The target is a halobacterial output domain-containing protein from Natrinema, and the sequence used here may be just one domain of it. The site runs from an acidic, partly helical stretch through an arginine-rich loop to a strand, with hydrophobic side chains scattered among the charges.

Target sequence: MTRHDGTSTANSPGDGSDSEPYTARYDWDGTDLPSSSIVRTVAAVTGMEPADMRPLYDVVDAEAVDRLFTRTRGRARPERLSFRFEDCDVTVHGDGRVVVAV

The starting binder, an antibody Fv: VH: QVQLVQSGAEVKKPGASVKVSCKASGYTFTNDFINWVRQATGQGLEWMGWMILDNDSTGYAQKFQGRVTMTRNTSISTAYMELSSLRSEDTAVYYCARNLFLIINDSGDDIGVWGQGTTVTVSS VL: QSVLTQPPSVSAAPGQKVTISCSGSSSNIGSFGVYWYQQLPGTAPKLLIYSNNKRPSGIPDRFSGSKSGTSATLGITGLQTGDEADYYCGTWDGSPDLNLVFGGGTKLTVL

Computed backbone of the complex, before any changes:
Amino acid sequence: MTRHDGTSTANSPGDGSDSEPYTARYDWDGTDLPSSSIVRTVAAVTGMEPADMRPLYDVVDAEAVDRLFTRTRGRARPERLSFRFEDCDVTVHGDGRVVVAV
Amino acid sequence: QVQLVQSGAEVKKPGASVKVSCKASGYTFTNDFINWVRQATGQGLEWMGWMILDNDSTGYAQKFQGRVTMTRNTSISTAYMELSSLRSEDTAVYYCARNLFLIINDSGDDIGVWGQGTTVTVSS
Amino acid sequence: QSVLTQPPSVSAAPGQKVTISCSGSSSNIGSFGVYWYQQLPGTAPKLLIYSNNKRPSGIPDRFSGSKSGTSATLGITGLQTGDEADYYCGTWDGSPDLNLVFGGGTKLTVL
């Protein structure tokens, strides 16, 4: 089980745009969903409470993102999908990584 | 503003291939999700496939699997759709469309941007 | 053969209201956001409604969308002659594998 860390060796959450990207690791073959993983990871990076963040549905079709990376039924997962959310560059990887850069 | 400009009309014989281009401007090409949709005269919209432009990830509609190839050239912000083994039934207008059903956050004005369409006529 | 079913045509007079239905299943409308497109004669489709009921900037509020169960509805009030077009619903479909689907289209005539 991949755990979401609130601290990196290089930077703390909420650092400026010159911070190294933060990476959290999840298991798309397990019970993790990209939608909740994105929110959790961005919350850790920004220091925001999830309740104070804009809904993820404002920037992506969360159900479609979840299906693209889980329950693929023989279809290859996307290698990665990138978008902006909460003033961060978010990248969701097929291998389970969620990478967030401010 | 965000624009998608497609290549010009094509006339092809049965058995040939066609490659339609879709050039993007006004946004960061590699953060995008492009769909290809076609429409025969007097018919509805038919989804052909999607491509995530940050990489080579594609998903093709079952009907076109084995005949369609979607590629991109990021240095010139251009996506391509190639359809092989053309038949008269492939005569249609071919559209590229940005962010169809997936990525929404691009200032509202740019959501659902479509190219102008490329007419492909397949006749003997 | 469309996965999503729309009436082939609807008509109403200027100033009136019309609704356009889109019937699907739990694998599509029941699970994913619904999108509506307007296609004026000779043009590319234009997005009217996304995520069931949201309007992009520049779309007037006389266009509305809703979803209930496995069905979606586009509403157009204050009909104008310029609304004469084909209208398509679209969404993801998760069966048998994730893909995109459109309705067969509805031709709106403004009499």

All structures and binding effects described here are computed, and nothing has been measured. Binder residues are marked HC (heavy chain) or LC (light chain), and unmarked residues belong to the target. Numbering runs sequentially along each chain instead of following an antibody scheme. The starting design serves as the current lead until a variant displaces it.

The first variant pairs HC N31R in CDR-H1 with LC D97W in CDR-L3. HC Asn31 only grazes Ser82, and LC Asp97 has no lasting contact with the target. The pair underperforms in silico by a wide margin. HC Arg31 rests on Ser82 and forms a salt bridge with Asp89, while LC Trp97 lies against Arg73, so the new contacts do not explain the drop. One possibility is that adding net positive charge suits this arginine-rich site poorly.

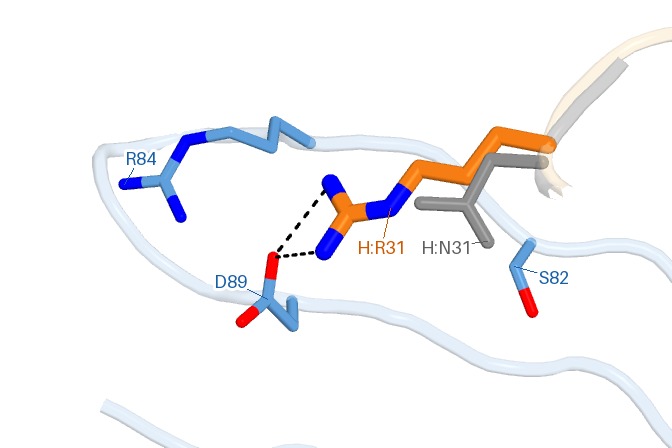
HC N31R near Ser82, Arg84 and Asp89, with the old binder overlaid on the new pose, the old side chain gray, the new one orange and target residues blue. The close-ups each come from a single predicted structure, whose polar contacts are dashed; only those that persist from model to model count as bonds in the text.

Next come HC N105V in CDR-H3 and LC L98W in CDR-L3. HC Asn105 brushes Val59, and LC Leu98 sits against the helical residues Arg67 and Leu68. This variant is a much poorer predicted binder than the current lead. HC Val105 contacts Val59 and makes a backbone hydrogen bond with it, while LC Trp98 keeps both helical partners and adds Arg75. HC Asp54, however, stops packing against Arg80. The bulky indole may disturb the fit, though neither change is tested alone.

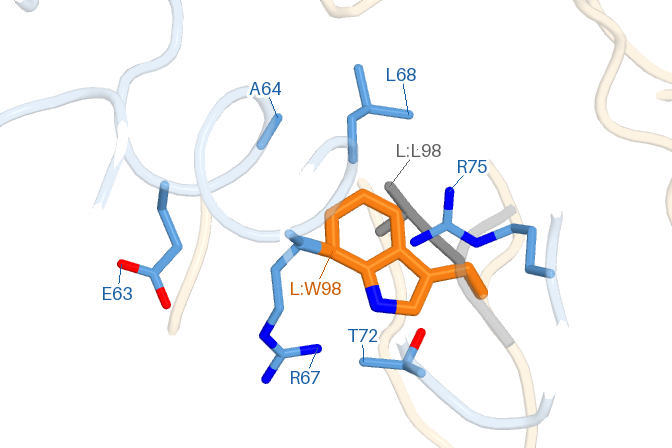
LC L98W with Glu63, Ala64, Arg67, Leu68, Thr72 and Arg75.

LC W92R replaces a CDR-L3 tryptophan that covers Ala64. The result is expected to be a weaker binder. LC Arg92 only skims Asp61 and Ala64, and although CDR-H3 gains some packing, LC Phe32 loses Ala64 and LC Leu98 loses Leu68. A broad ring probably supports this nonpolar patch better than a flexible, charged chain.

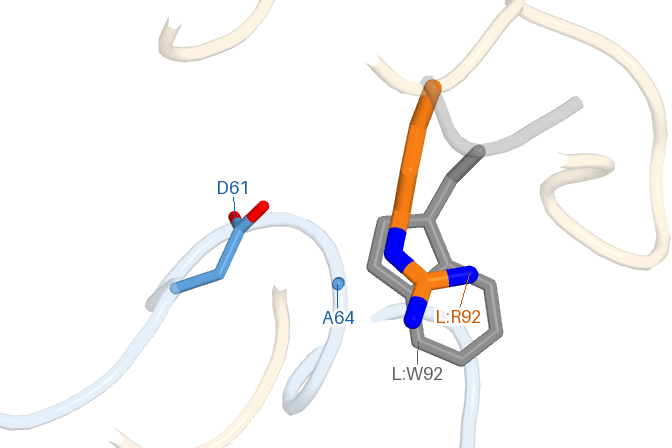
LC W92R beside Asp61 and Ala64.

In CDR-L1, LC S31M lengthens a serine that just reaches Glu63. Predicted binding is about the same, and the current lead stays. LC Met31 lies along Glu63 and Arg67, but the hydrogen bond from the LC Gly94 backbone to Arg67 disappears, so gain and loss may cancel.

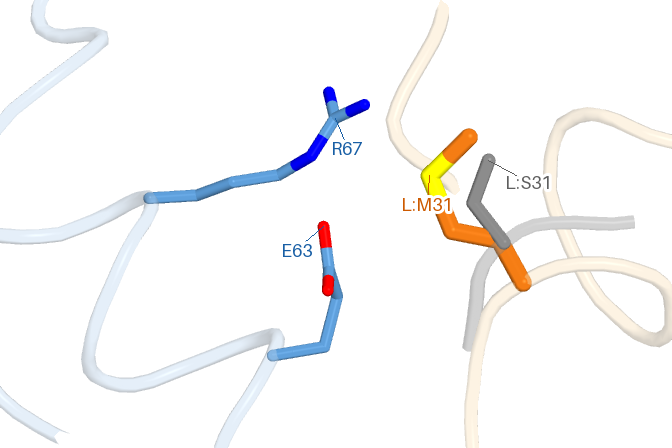
LC S31M beside Glu63 and Arg67.

Further along that loop, LC G33F puts a ring on a glycine that makes only glancing contact with Asp61. The variant outperforms the starting design in silico and becomes the current lead. LC Phe33 settles against Tyr57 and Asp61, its backbone hydrogen bonds to Asp61, and HC Leu102 picks up Val65. The ring appears to fill space that glycine leaves empty.

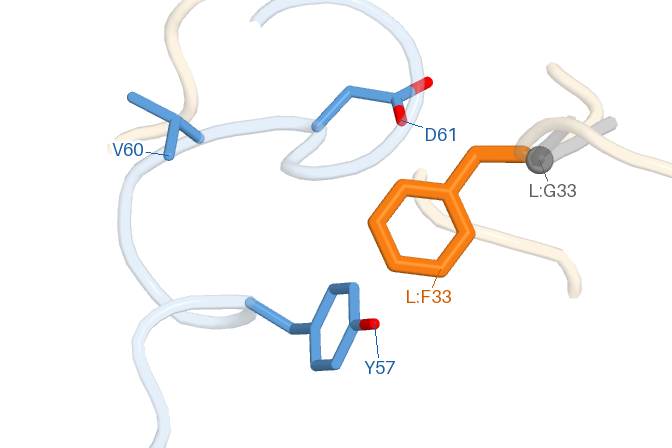
LC G33F with Tyr57, Val60 and Asp61.

LC L100G removes a CDR-L3 side chain that has no regular partner on the target. This is a better predicted binder, and the change is carried forward with LC G33F. LC Gly100 makes no steady contact either, but the whole pose shifts. HC Asn31 gains a hydrogen bond to the Ser82 backbone, HC Phe33 meets Leu68, and HC Ile104 meets Leu81. In exchange, HC Ser57 lets go of Pro78 and Glu79, and HC Leu102 loses its backbone bond with Asp61. The benefit is presumably indirect, with the freed space letting the loops settle differently.

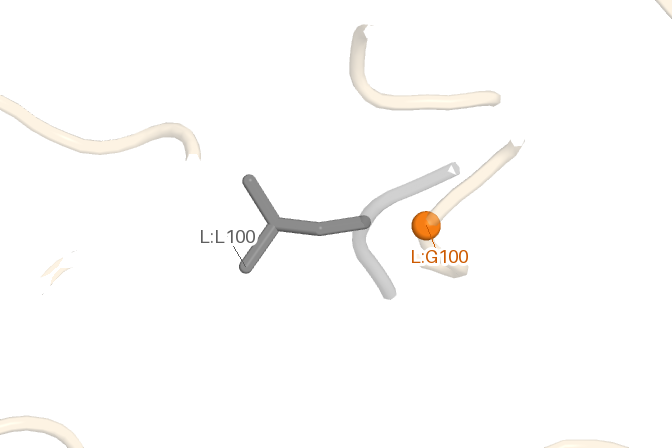
LC L100G, with no target residue close enough to draw.

HC F33V shrinks a CDR-H1 ring that now touches Leu68, Pro78 and Leu81. The variant underperforms the current lead in silico. HC Val33 holds none of those contacts, and the bond from HC Asn31 to Ser82 goes too. Valine is hydrophobic but seems too short to reach this patch.

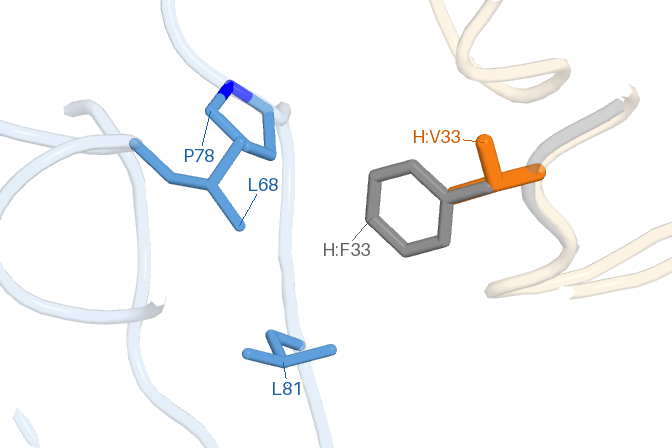
HC F33V with Leu68, Pro78 and Leu81.

LC F32Y adds a hydroxyl to a CDR-L1 ring lying over Glu63, Ala64 and Arg67. The two designs perform about equally in silico, so the change is not kept. LC Tyr32 retains Glu63 and Ala64 but gives up Arg67, which forms a salt bridge with LC Asp97. Meanwhile, Leu81 trades HC Phe33 for HC Leu102. Either ring seems able to cover this part of the helix.

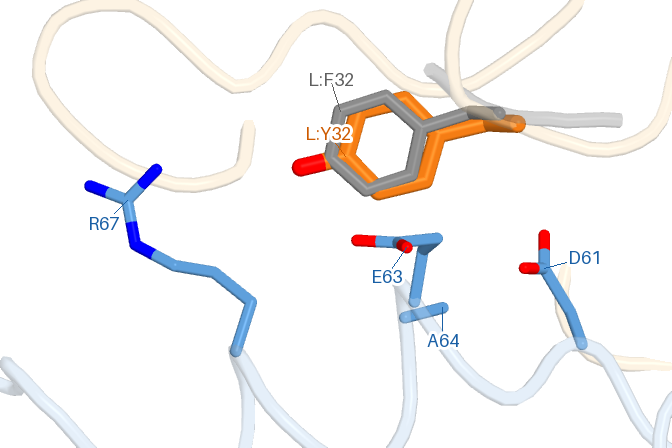
LC F32Y with Asp61, Glu63, Ala64 and Arg67.

Another variant combines HC N55Y in CDR-H2 with LC P96D in CDR-L3. HC Asn55 hydrogen bonds to the Arg77 backbone and touches Pro78 and Glu79, while LC Pro96 leans on Arg73. The combination is expected to be a stronger binder and becomes the current lead. HC Tyr55 stretches across Pro78, Glu79 and Arg80, bonding to the Arg80 backbone. LC Asp96 forms a salt bridge with Arg73, and its backbone bonds to Arg67. Elsewhere, HC Trp50 gains Arg75 and HC Asn105 bonds to the Asp58 backbone. Both the broader ring and the complementary charge could help, but their contributions cannot be separated.

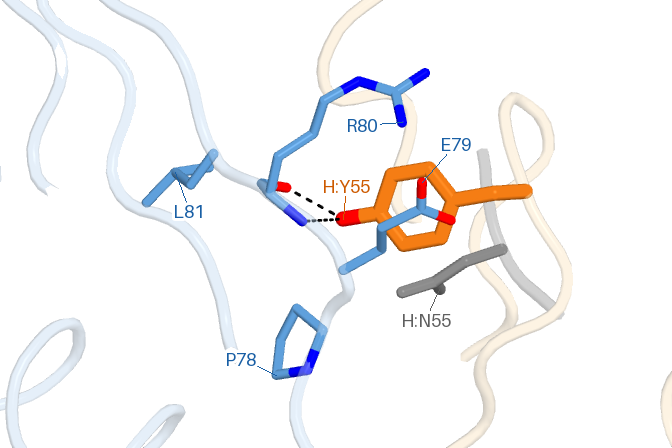
HC N55Y with Pro78, Glu79, Arg80 and Leu81, the old binder overlaid on the new pose.

HC N31H is then tried with LC F33M. HC Asn31 touches Leu81 and Ser82 and bonds to the Ser82 backbone, while LC Phe33 covers Tyr57, Val60 and Asp61. The outcome is a poorer predicted binder. LC Met33 preserves the ring's contacts, but HC His31 moves to Glu79 and Arg80, hydrogen bonding to the latter. Arg80 in turn loses its salt bridge with HC Asp54 and its contacts with HC Tyr55, and HC Asp54 ends up near the like-charged Glu79. That rearrangement is a plausible cause, although methionine may also carry a cost.

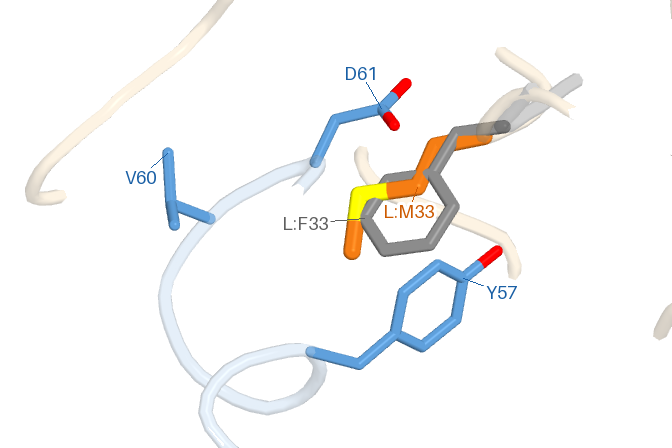
LC F33M with Tyr57, Val60 and Asp61.

In CDR-H3, HC I104M replaces an isoleucine nestled against Val60 and Phe83. It is a comparable predicted binder, and the current lead is unchanged. HC Met104 keeps both partners and adds Leu81, while neighboring HC Asn105 loses its bond to Asp58 and its packing against Val59. This hydrophobic spot apparently accepts either shape.

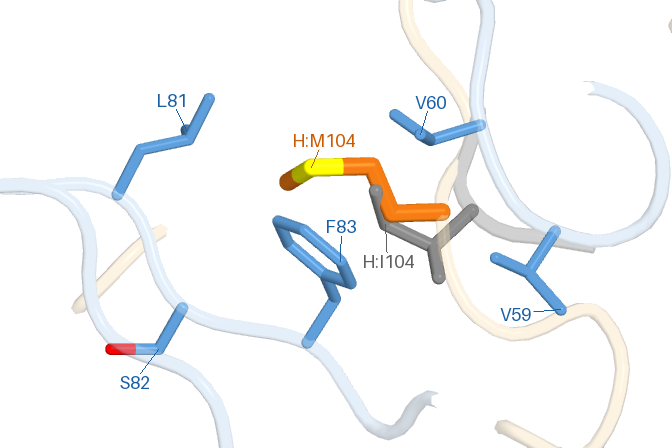
HC I104M with Val59, Val60, Leu81, Ser82 and Phe83.

LC G94P alters a CDR-L3 glycine whose backbone hydrogen bonds to Arg67. In silico, the variant underperforms. LC Pro94 touches Arg67 without that bond, and across the interface the HC Asp54 salt bridge, HC Tyr55 packing against Arg80 and HC Leu102 packing against Leu81 all vanish. Proline's constrained backbone may reshape the loop enough to unsettle distant contacts.

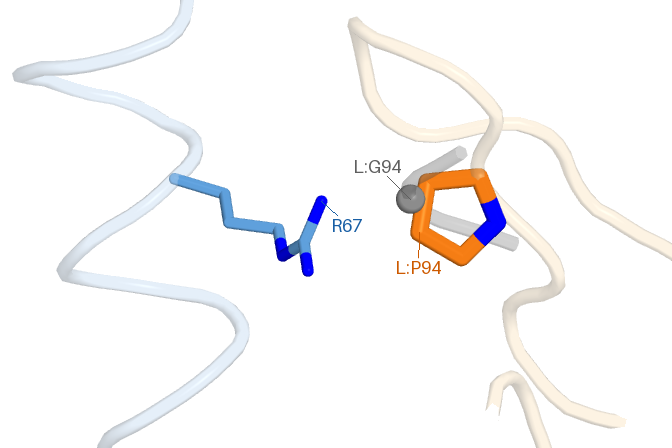
LC G94P beside Arg67.

HC F33I comes together with HC D106R in CDR-H3. In the current lead, HC Phe33 rests on Leu68, and HC Asp106 has no persistent target contact. This variant is expected to be a far weaker binder. Neither new side chain engages the target, HC Ile104 loses Val60, and HC Asn105 loses its hydrogen bonds to Asp58 and Val59. Isoleucine probably falls short as valine does, and the charge reversal may disturb CDR-H3 as well.

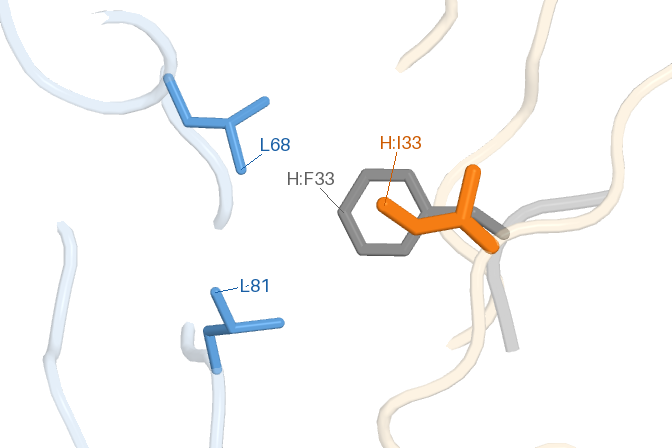
HC F33I with Leu68 and Leu81.

Within CDR-L3, LC W92S is paired with LC G94D. LC Trp92 by now only brushes Ala64, while LC Gly94 makes its backbone bond to Arg67. The variant underperforms heavily in silico. LC Asp94 forms salt bridges with Arg67 and Arg71 and a backbone bond to Arg71, but LC Ser92 is out of contact, LC Asp96 loses its bond to Arg67, and HC Leu102 leaves Leu81. Tryptophan and glycine may shape this loop in ways that extra salt bridges cannot replace, which would fit the single changes at both positions.

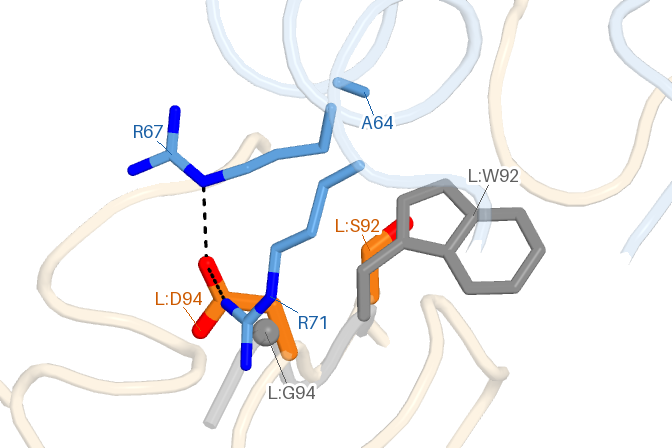
LC G94D and LC W92S with Ala64, Arg67 and Arg71.

HC N105K and LC F33K place lysines by the acidic stretch. HC Asn105 touches and hydrogen bonds to Asp58 and Val59, and LC Phe33 spans Tyr57, Val60 and Asp61. Together they give a poorer predicted binder. HC Lys105 retains only the backbone bond with Val59. LC Lys33 keeps Tyr57 and Asp61 and adds a bond to the Tyr57 backbone, but loses Val60. Neither lysine forms a salt bridge, so the lost packing probably goes uncompensated.

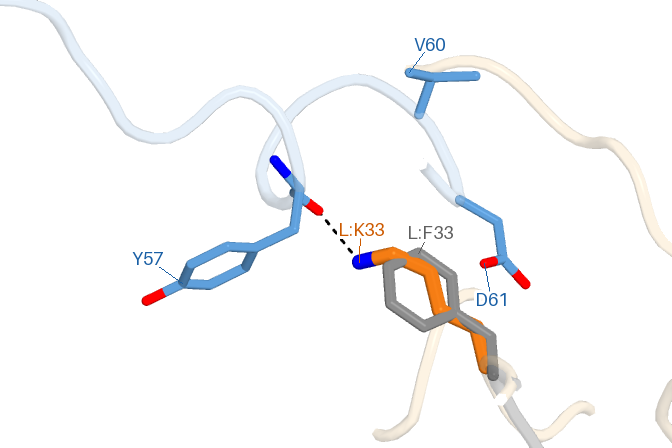
LC F33K with Tyr57, Val60 and Asp61.

HC S107D adds a negative charge at a CDR-H3 serine with no stable target contact. The variant is roughly level with the current lead in silico and is not adopted. HC Asp107 also finds no partner. Nearby, HC Ile104 gains Leu81 while HC Asn105 loosens its hold on Asp58 and Val59, perhaps an even trade.

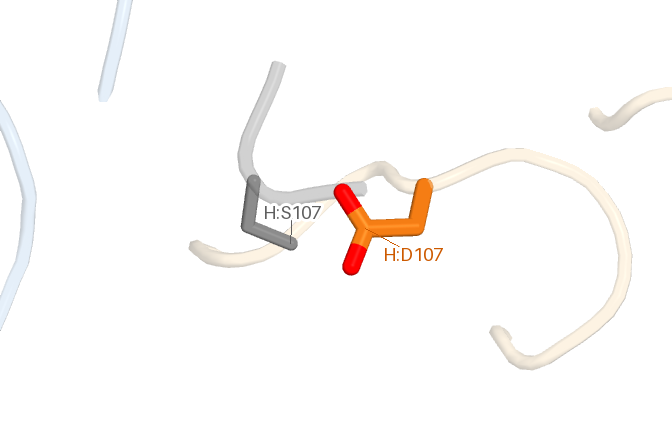
HC S107D, with the old binder overlaid on the new pose and no target residue near enough to draw.

The best design overall carries HC N55Y, LC G33F, LC P96D and LC L100G. It is expected to be a much stronger binder than the starting design, and its interface is predicted with confidence.

Its sequence: VH: QVQLVQSGAEVKKPGASVKVSCKASGYTFTNDFINWVRQATGQGLEWMGWMILDYDSTGYAQKFQGRVTMTRNTSISTAYMELSSLRSEDTAVYYCARNLFLIINDSGDDIGVWGQGTTVTVSS VL: QSVLTQPPSVSAAPGQKVTISCSGSSSNIGSFFVYWYQQLPGTAPKLLIYSNNKRPSGIPDRFSGSKSGTSATLGITGLQTGDEADYYCGTWDGSDDLNGVFGGGTKLTVL

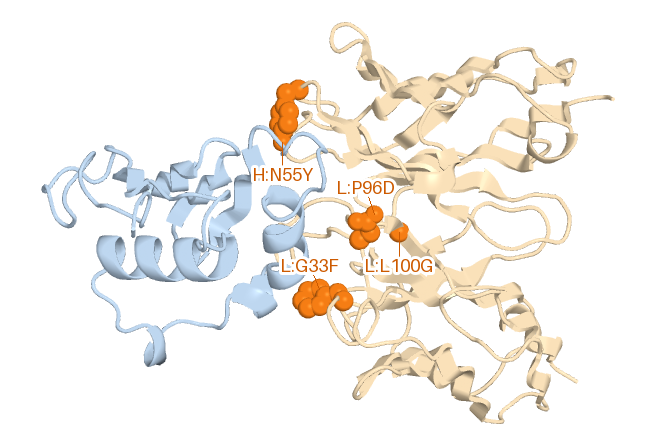
The whole final complex, with the target pale blue, the binder pale orange and the side chains that differ from the start as orange spheres.

For this target, the predictions favor aromatic rings over the nonpolar patches: LC Phe33 against Tyr57, Val60 and Asp61, and HC Phe33 on Leu68, which HC Trp50 and LC Leu98 also cover. LC position 32 accepts phenylalanine or tyrosine over Glu63 and Ala64. In CDR-H3, HC Leu102 meets Leu81, HC position 104 takes isoleucine or methionine against Val60 and Phe83, and HC Asn105 bonds to the backbone at Asp58 and Val59.

Along the basic loop and strand, the favored design sets HC Asp54 against Arg80, LC Asp96 against Arg73 and LC Asp97 against Arg75. HC Tyr55 and HC Asn31 bond to the strand's backbone, though HC Tyr55 and LC Asp96 are supported only as a pair. In CDR-L3, the predictions prefer glycine at LC positions 94 and 100 and tryptophan at LC position 92, probably for the sake of loop shape.

They argue against shrinking HC Phe33 to a branched aliphatic residue and against replacing LC Trp92 or LC Gly94, even for new salt bridges. Added positive charge also looks best avoided: every variant that introduces arginine or lysine underperforms in silico, although most of those carry a second change.